# Editing a nanobody against an S1 domain

The target was the S1 motif domain of polyribonucleotide nucleotidyltransferase from Magnetococcus marinus. S1 domains are small β-barrels that commonly bind RNA.

Target sequence: GQVYEGKVVRITDFGAFVNILPNKDGLVHISQLANRRVQNVTDVVKEGDVVTVKVLDVDRQGRVKLTMK

Starting nanobody sequence: QVQLQESGGGSVQAGGSLKLSCAASGRTLSNFLGGWFRQAPGQDREFVATIEYDGTTNYADSVKGRFTISRDNAKNTGYLQMNSLKPEDTAVYYCAALDNSGRVASGYQEYWGQGTQVTVSS

Structure prediction before any mutation:
Amino acid sequence: GQVYEGKVVRITDFGAFVNILPNKDGLVHISQLANRRVQNVTDVVKEGDVVTVKVLDVDRQGRVKLTMK
Amino acid sequence: QVQLQESGGGSVQAGGSLKLSCAASGRTLSNFLGGWFRQAPGQDREFVATIEYDGTTNYADSVKGRFTISRDNAKNTGYLQMNSLKPEDTAVYYCAALDNSGRVASGYQEYWGQGTQVTVSS
Repeated sequence: GQVYEGKVVRITDFGAFVNILPNKDGLVHISQLANRRVQNVTDVVKEGDVVTVKVLDVDRQGRVKLTMK
Repeated sequence: QVQLQESGGGSVQAGGSLKLSCAASGRTLSNFLGGWFRQAPGQDREFVATIEYDGTTNYADSVKGRFTISRDNAKNTGYLQMNSLKPEDTAVYYCAALDNSGRVASGYQEYWGQGTQVTVSS
């Protein structure tokens, strides 16, 4: 449930990777980018954007799932 | 190190069904974020469906209720069941997988298939 101000560091068709801490990035899944229908990730964010994200989950492998909703 | 191969595309009349397959070689799909995307002529590629490591699925609004994404980890194959097809579903369909096992973006890898044509005639 932690909230971060993070920088978008990579765009994929699945979503955007956001750096939230040194050496720690998480993925904002395309379904989590906005409270509206999003067809393409680049319609909402671009590399270099600073966004507010909330941690939804961290799995056993350390993969961080983020939301912008 | 991972290759994806789509199959199951073809021509079908509106209202029909097709099931697409995405065979992966080398590694199991269960450790990847899986997805299907499509691109019609003159359009940007668009999200269709994704399946997460834990089995959670997400769908574009345009296909929700008609398409079902799944995977069979024993066969290392993903699927997209497409029902109630419409002419506007006509596109090249791509399967994709995202390896995000790293803690930083530079350790992430995205893999794509070559695409399979789906044509829905009225």

The site spanned several strands and their adjoining loops. Target F14 and F17 offered aromatic surface, with H29 nearby and charged residues such as D13, D25, R63 and K65 around them. The nanobody met this site with its three CDR loops and part of its framework. Numbering is sequential along each chain and follows no antibody scheme.

Both the structures and the effect of each edit were inferred by computation, not measured. Each trial edited the best nanobody so far, called the parent sequence, and was compared with it.

## Trial 1: positions 104 and 108

V to T at position 104 and Y to R at position 108, both in CDR3, were predicted to be harmless but no better. R108 kept the tyrosine's contact with target F17, formed a salt bridge with target D25 and made a backbone hydrogen bond to target R10. However, T104 let go of target N23, and binder R103 lost its backbone hydrogen bond with D25. Gains and losses may have cancelled, and the parent sequence stayed.

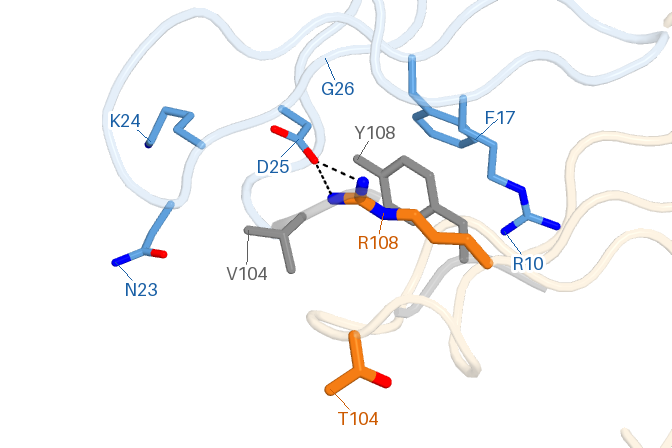
Y to R at position 108 and V to T at position 104 near target R10, F17, N23 and D25, with old side chains gray, new ones orange and target residues blue. Dashes in these pictures mark polar contacts in a single prediction; the text goes by what most predictions agree on, which may be fewer bonds.

## Trial 2: positions 104 and 110

Pairing V to T at position 104 with E to V at position 110 was predicted to be neutral, and neither edit was kept. In CDR3, E110 had lain against target T12 and F14 and hydrogen-bonded to the backbone of target D13, close to that residue's negative charge. Valine retained only the T12 contact. Relief from repulsion, along with new hydrogen bonds from CDR2, may have offset the losses.

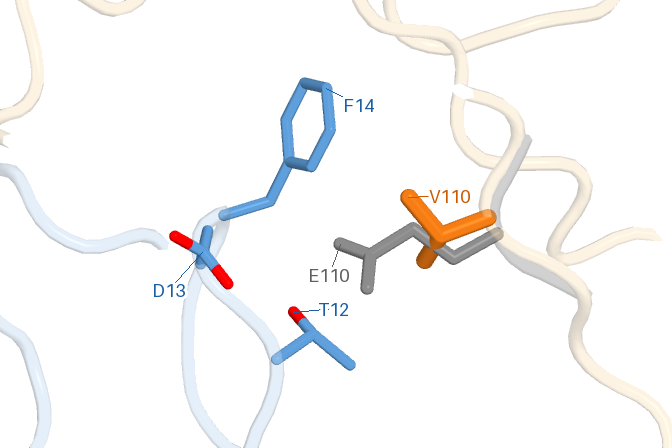
E to V at position 110 beside target T12, D13 and F14.

## Trial 3: positions 33 and 53

L to T at position 33 in CDR1 and Y to D at position 53 in CDR2 made a pair predicted to be harmless. The smaller threonine still reached target F14, while aspartate replaced packing against target R63 with a salt bridge. Elsewhere, binder L98 lost target F17 and binder R103 lost its backbone bond to target D25. The new charge pair came with no net gain, so the parent sequence remained.

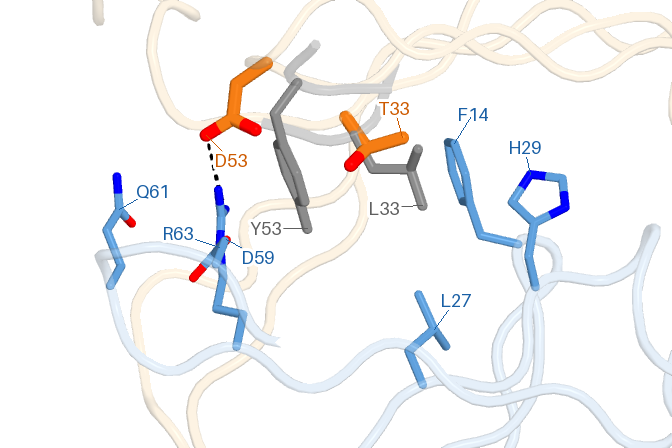
L to T at position 33 and Y to D at position 53, with target F14, H29 and R63.

## Trial 4: positions 34 and 96

For G to K at position 34 in CDR1 with A to V at position 96 in CDR3, the predicted effect was negligible. Position 34 only grazed target F14 as either residue, and valine rested against that ring as alanine had. There appeared to be room for a little more bulk at position 96, but the edits were not retained.

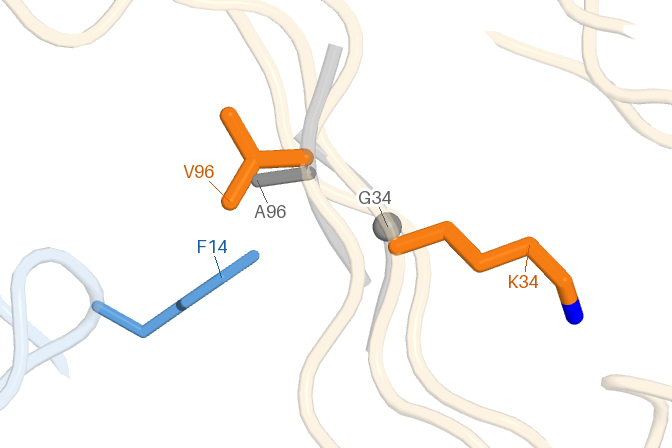
A to V at position 96 and G to K at position 34 around target F14.

## Trial 5: positions 31 and 106

N to I at position 31 and S to G at position 106 were predicted to be harmful and were dropped. N31 in CDR1 had made a backbone hydrogen bond to target R63, while S106 in CDR3 had only brushed target R10. The variant could not be placed reliably, leaving its contacts unknown. Either a branched hydrophobic residue or a flexible glycine might have altered a loop's shape.

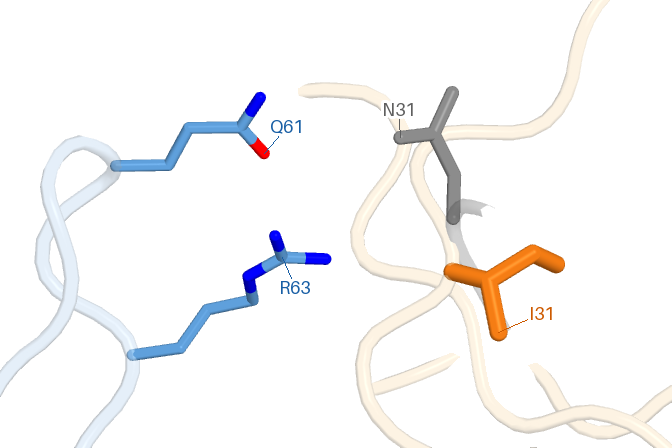
N to I at position 31 near target Q61 and R63.

## Trial 6: positions 97 and 108

In CDR3, A to K at position 97 with Y to E at position 108 was predicted to be very harmful. A97 had been at the edge of target F14, and Y108 had leaned on target F17. No dependable arrangement emerged for this discarded variant. Arginine had been tolerated at position 108, so a negative charge near target D25 was a plausible problem, although the lysine could also have been responsible.

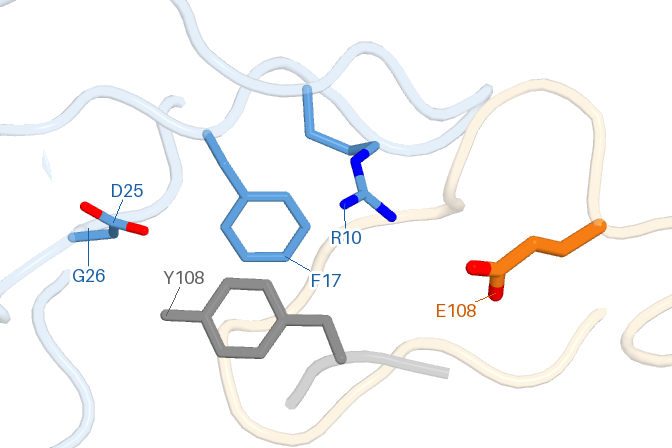
Y to E at position 108, laid onto the earlier design's pose, with target R10, F17 and D25.

## Trial 7: positions 96 and 106

A to H at position 96 and S to A at position 106 were predicted to be strongly harmful, so the parent sequence stood. Binder A96 had sat directly against target F14, whereas S106 had scarcely met the target. The new geometry was uncertain, but a polar histidine ring may have been too large for a space that accepted alanine or valine.

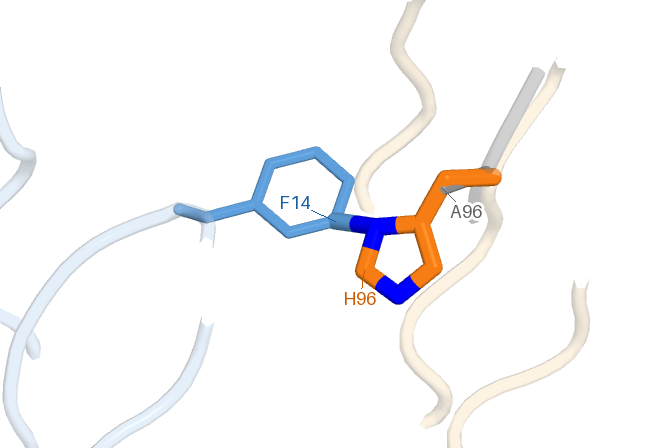
A to H at position 96 next to target F14.

## Trial 8: positions 35 and 53

Combining G to I at position 35 with Y to D at position 53 was predicted to be harmful, and the pair was set aside. G35 in CDR1 had lightly touched target F14, and Y53 had rested on target R63. Their replacements could not be located with confidence. Because the aspartate had been tolerated in trial 3, suspicion fell on isoleucine, which added bulk where glycine had no side chain.

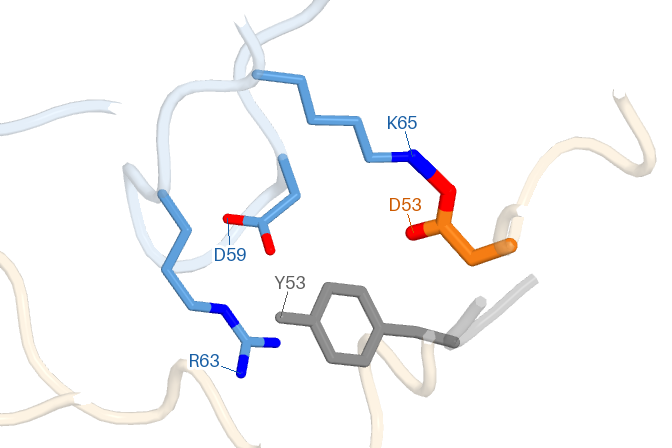
Y to D at position 53 among target D59, R63 and K65.

## Trial 9: positions 35 and 106

G to L at position 35 and S to W at position 106 were predicted to be severely harmful and were not kept. The original small residues had made only glancing contact with target F14 and R10, respectively. With no trustworthy model of the new complex, crowding by either large replacement was a reasonable guess. A residue that makes little contact does not necessarily have space to grow.

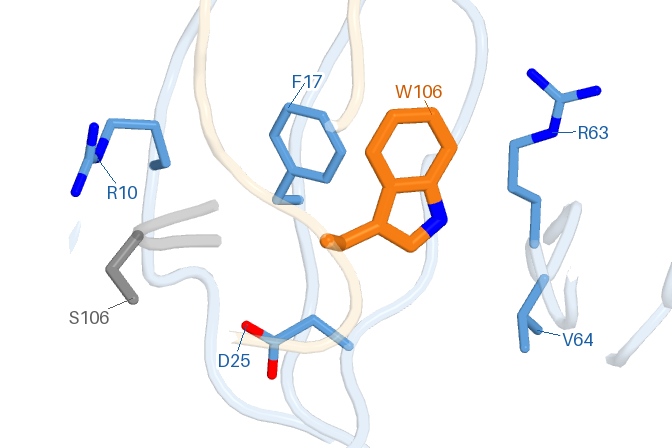
S to W at position 106, overlaid on the earlier design's pose, with target R10, F17, D25 and R63.

## Trial 10: positions 33 and 96

L to Y at position 33 together with A to L at position 96 was predicted to be harmful, leaving the parent sequence in place. Both positions had pressed against target F14, and both grew. The variant's placement was unresolved, but the earlier tolerance of T33 and V96 suggested that this larger pair overfilled the space around the ring.

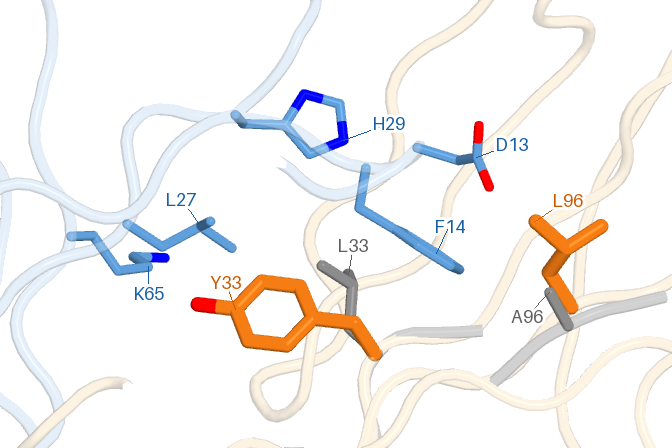
L to Y at position 33 and A to L at position 96, with target D13, F14 and H29.

## Trial 11: positions 50 and 110

T to N at position 50 and E to T at position 110 were predicted to be harmless, without enough benefit to keep. In CDR2, asparagine preserved threonine's packing against target F14 and H29 and its hydrogen bond to H29, as a small polar substitute can. T110 still touched F14 but gave up target T12, along with both the hydrogen bond and the repulsion at target D13. Other contacts shifted in both directions.

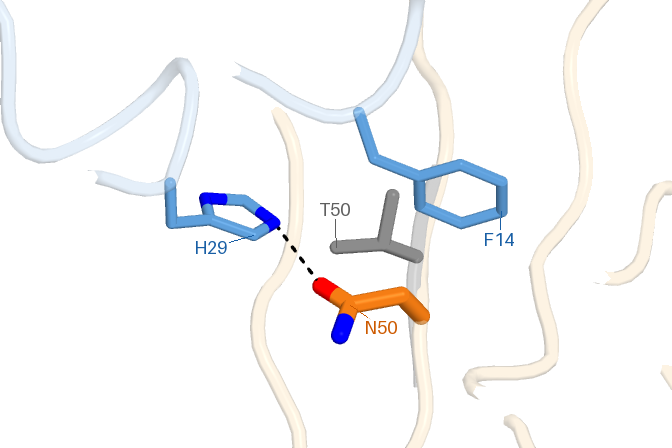
T to N at position 50 beside target F14 and H29.

## Trial 12: positions 100 and 101

The neighboring CDR3 edits N to S at position 100 and S to Y at position 101 were predicted to be helpful. Position 100 lost its contact with target F17 and now just skimmed target R63. Position 101, previously in marginal contact with R63, settled against target Q61, and framework D44 gained a hydrogen bond to target N40. Tyrosine's longer reach may have extended the interface, though neither edit was tested alone. Both entered the parent sequence.

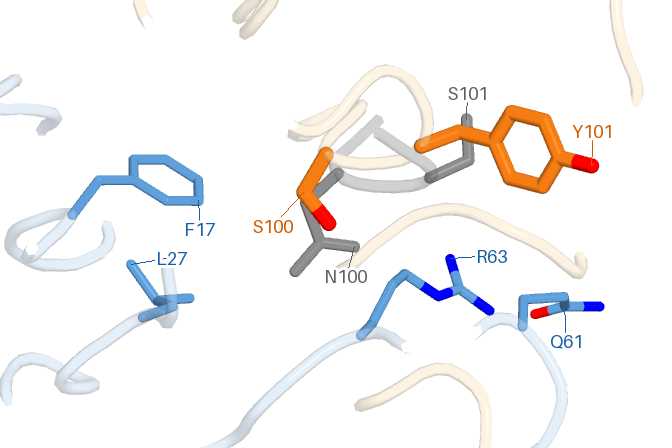
N to S at position 100 and S to Y at position 101, with target F17, Q61 and R63.

## Trial 13: positions 52 and 58

E to D at position 52 and N to R at position 58, both in CDR2, were predicted to be very helpful. The shorter aspartate kept the salt bridge to target K65 while losing the packing against it. Arginine maintained contact with target H29 and also reached target Q32. In the framework, R45 gained a backbone hydrogen bond to target Q39 as E46 lost contact there, and in CDR3, E110 left target F14.

A shorter acid and a longer basic side chain may together have matched the distances across this part of the interface better. The pair was carried forward.

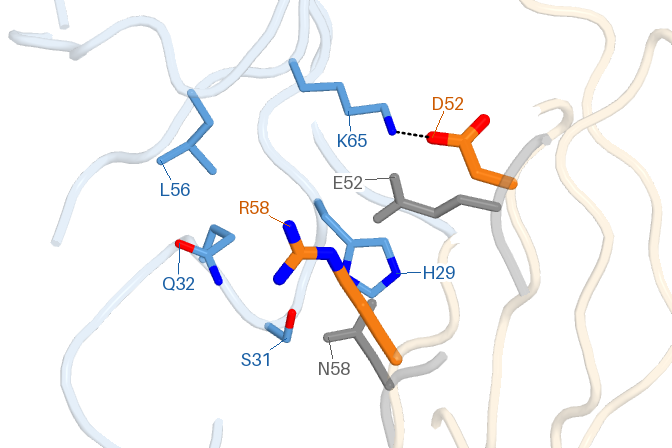
N to R at position 58 and E to D at position 52, with target H29, Q32 and K65.

## Trial 14: positions 35 and 110

G to I at position 35 with E to T at position 110 was predicted to be very harmful and was discarded. G35 had bordered target F14, while E110 had contacted target T12 and D13 and hydrogen-bonded to the D13 backbone. The variant found no reliable position. Threonine at 110 had been tolerated in an earlier parent sequence, whereas every variant that enlarged position 35 had fared poorly, making isoleucine the likelier cause.

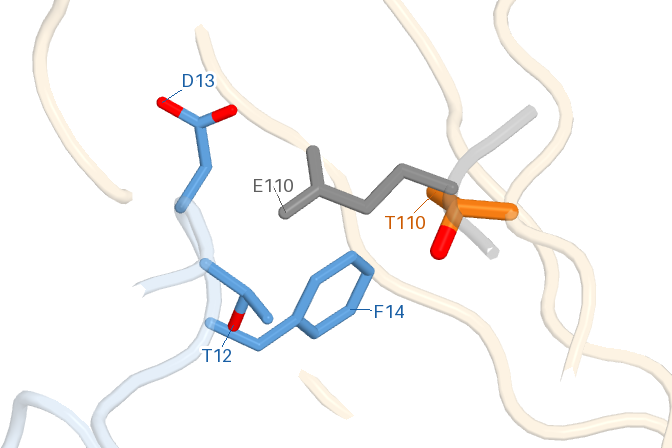
E to T at position 110, placed on the earlier design's pose, beside target T12, D13 and F14.

## Trial 15: positions 53 and 104

Y to Q at position 53 and V to Y at position 104 were predicted to be helpful, and both joined the parent sequence. Glutamine stayed against target R63 but dropped tyrosine's contact with target D59. Position 104 had no consistent target partner before or after. These local contacts did not explain the gain. A subtle repositioning might have, since binder F47 picked up target S31 and binder R103 picked up target V9, although binder N31 lost its backbone bond to R63.

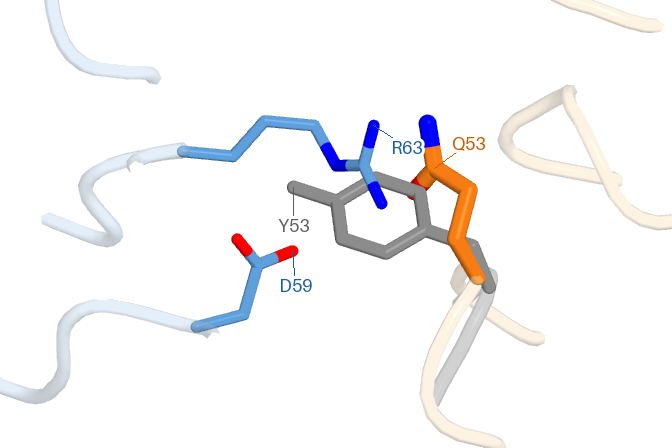
Y to Q at position 53 near target D59 and R63.

## Trial 16: positions 58 and 103

R to T at position 58 and R to F at position 103 were predicted to be harmful, so both arginines stayed. Threonine still met target H29 but no longer reached target Q32. In CDR3, R103 had lain against target V9 and D25 and formed a salt bridge with the latter, and the uncharged phenylalanine kept none of this. Binder F47 and T50 also lost packing against target S31 and H29, respectively. Either edit could have accounted for the decline.

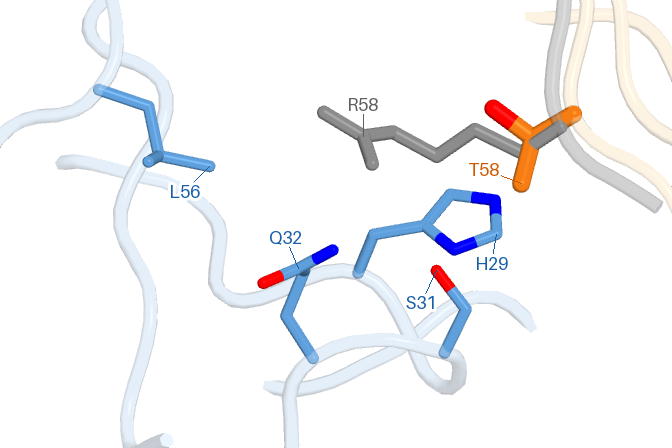
R to T at position 58 with target H29, S31 and Q32.

## The final design

The best design came from trial 15 and was predicted to be far better than the start. It carried S100 and Y101 from trial 12, D52 and R58 from trial 13, and Q53 and Y104 from trial 15.

Final sequence: QVQLQESGGGSVQAGGSLKLSCAASGRTLSNFLGGWFRQAPGQDREFVATIDQDGTTRYADSVKGRFTISRDNAKNTGYLQMNSLKPEDTAVYYCAALDSYGRYASGYQEYWGQGTQVTVSS

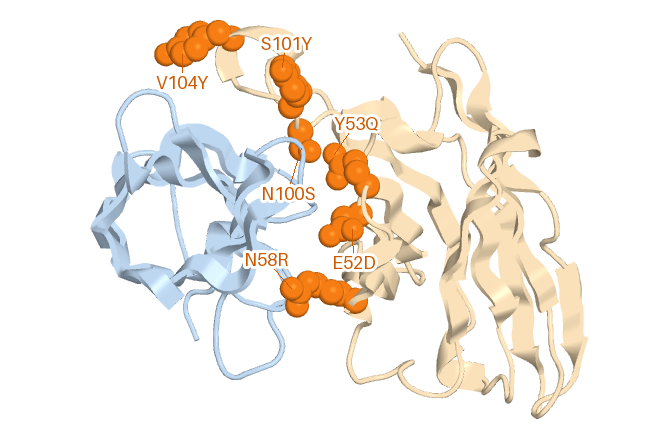
The whole final complex, with the target pale blue, the binder pale orange and side chains that differ from the start shown as orange spheres.

## What this target wants from a binder

The predictions favored a close, largely nonpolar fit around the target's aromatic rings. Binder L33, F37, T50, A96 and L98 surrounded target F14, while L98, S100 and Y108 covered target F17. A small polar residue at position 50 supplied a hydrogen bond to target H29. The framework also carried part of the interface, with F47 along target H29, I30 and S31, D44 at target Q39 and N40, and E46 paired with target R37.

Around that core, the predictions favored complementary charge and suitable reach: aspartates at 52 and 54 for target K65, arginine at 103 for target D25, and a long arginine at 58 spanning target H29 and Q32. Binder positions 53, 104 and 110 accepted varied side chains in at least some pairings.

Because all edits came in pairs, the warnings remain inferences. The predictions favored keeping glycine at 35 and a small residue at 96, and avoiding extra bulk around target F14, an acid at 108 near target D25, and the joint removal of the arginines at 58 and 103.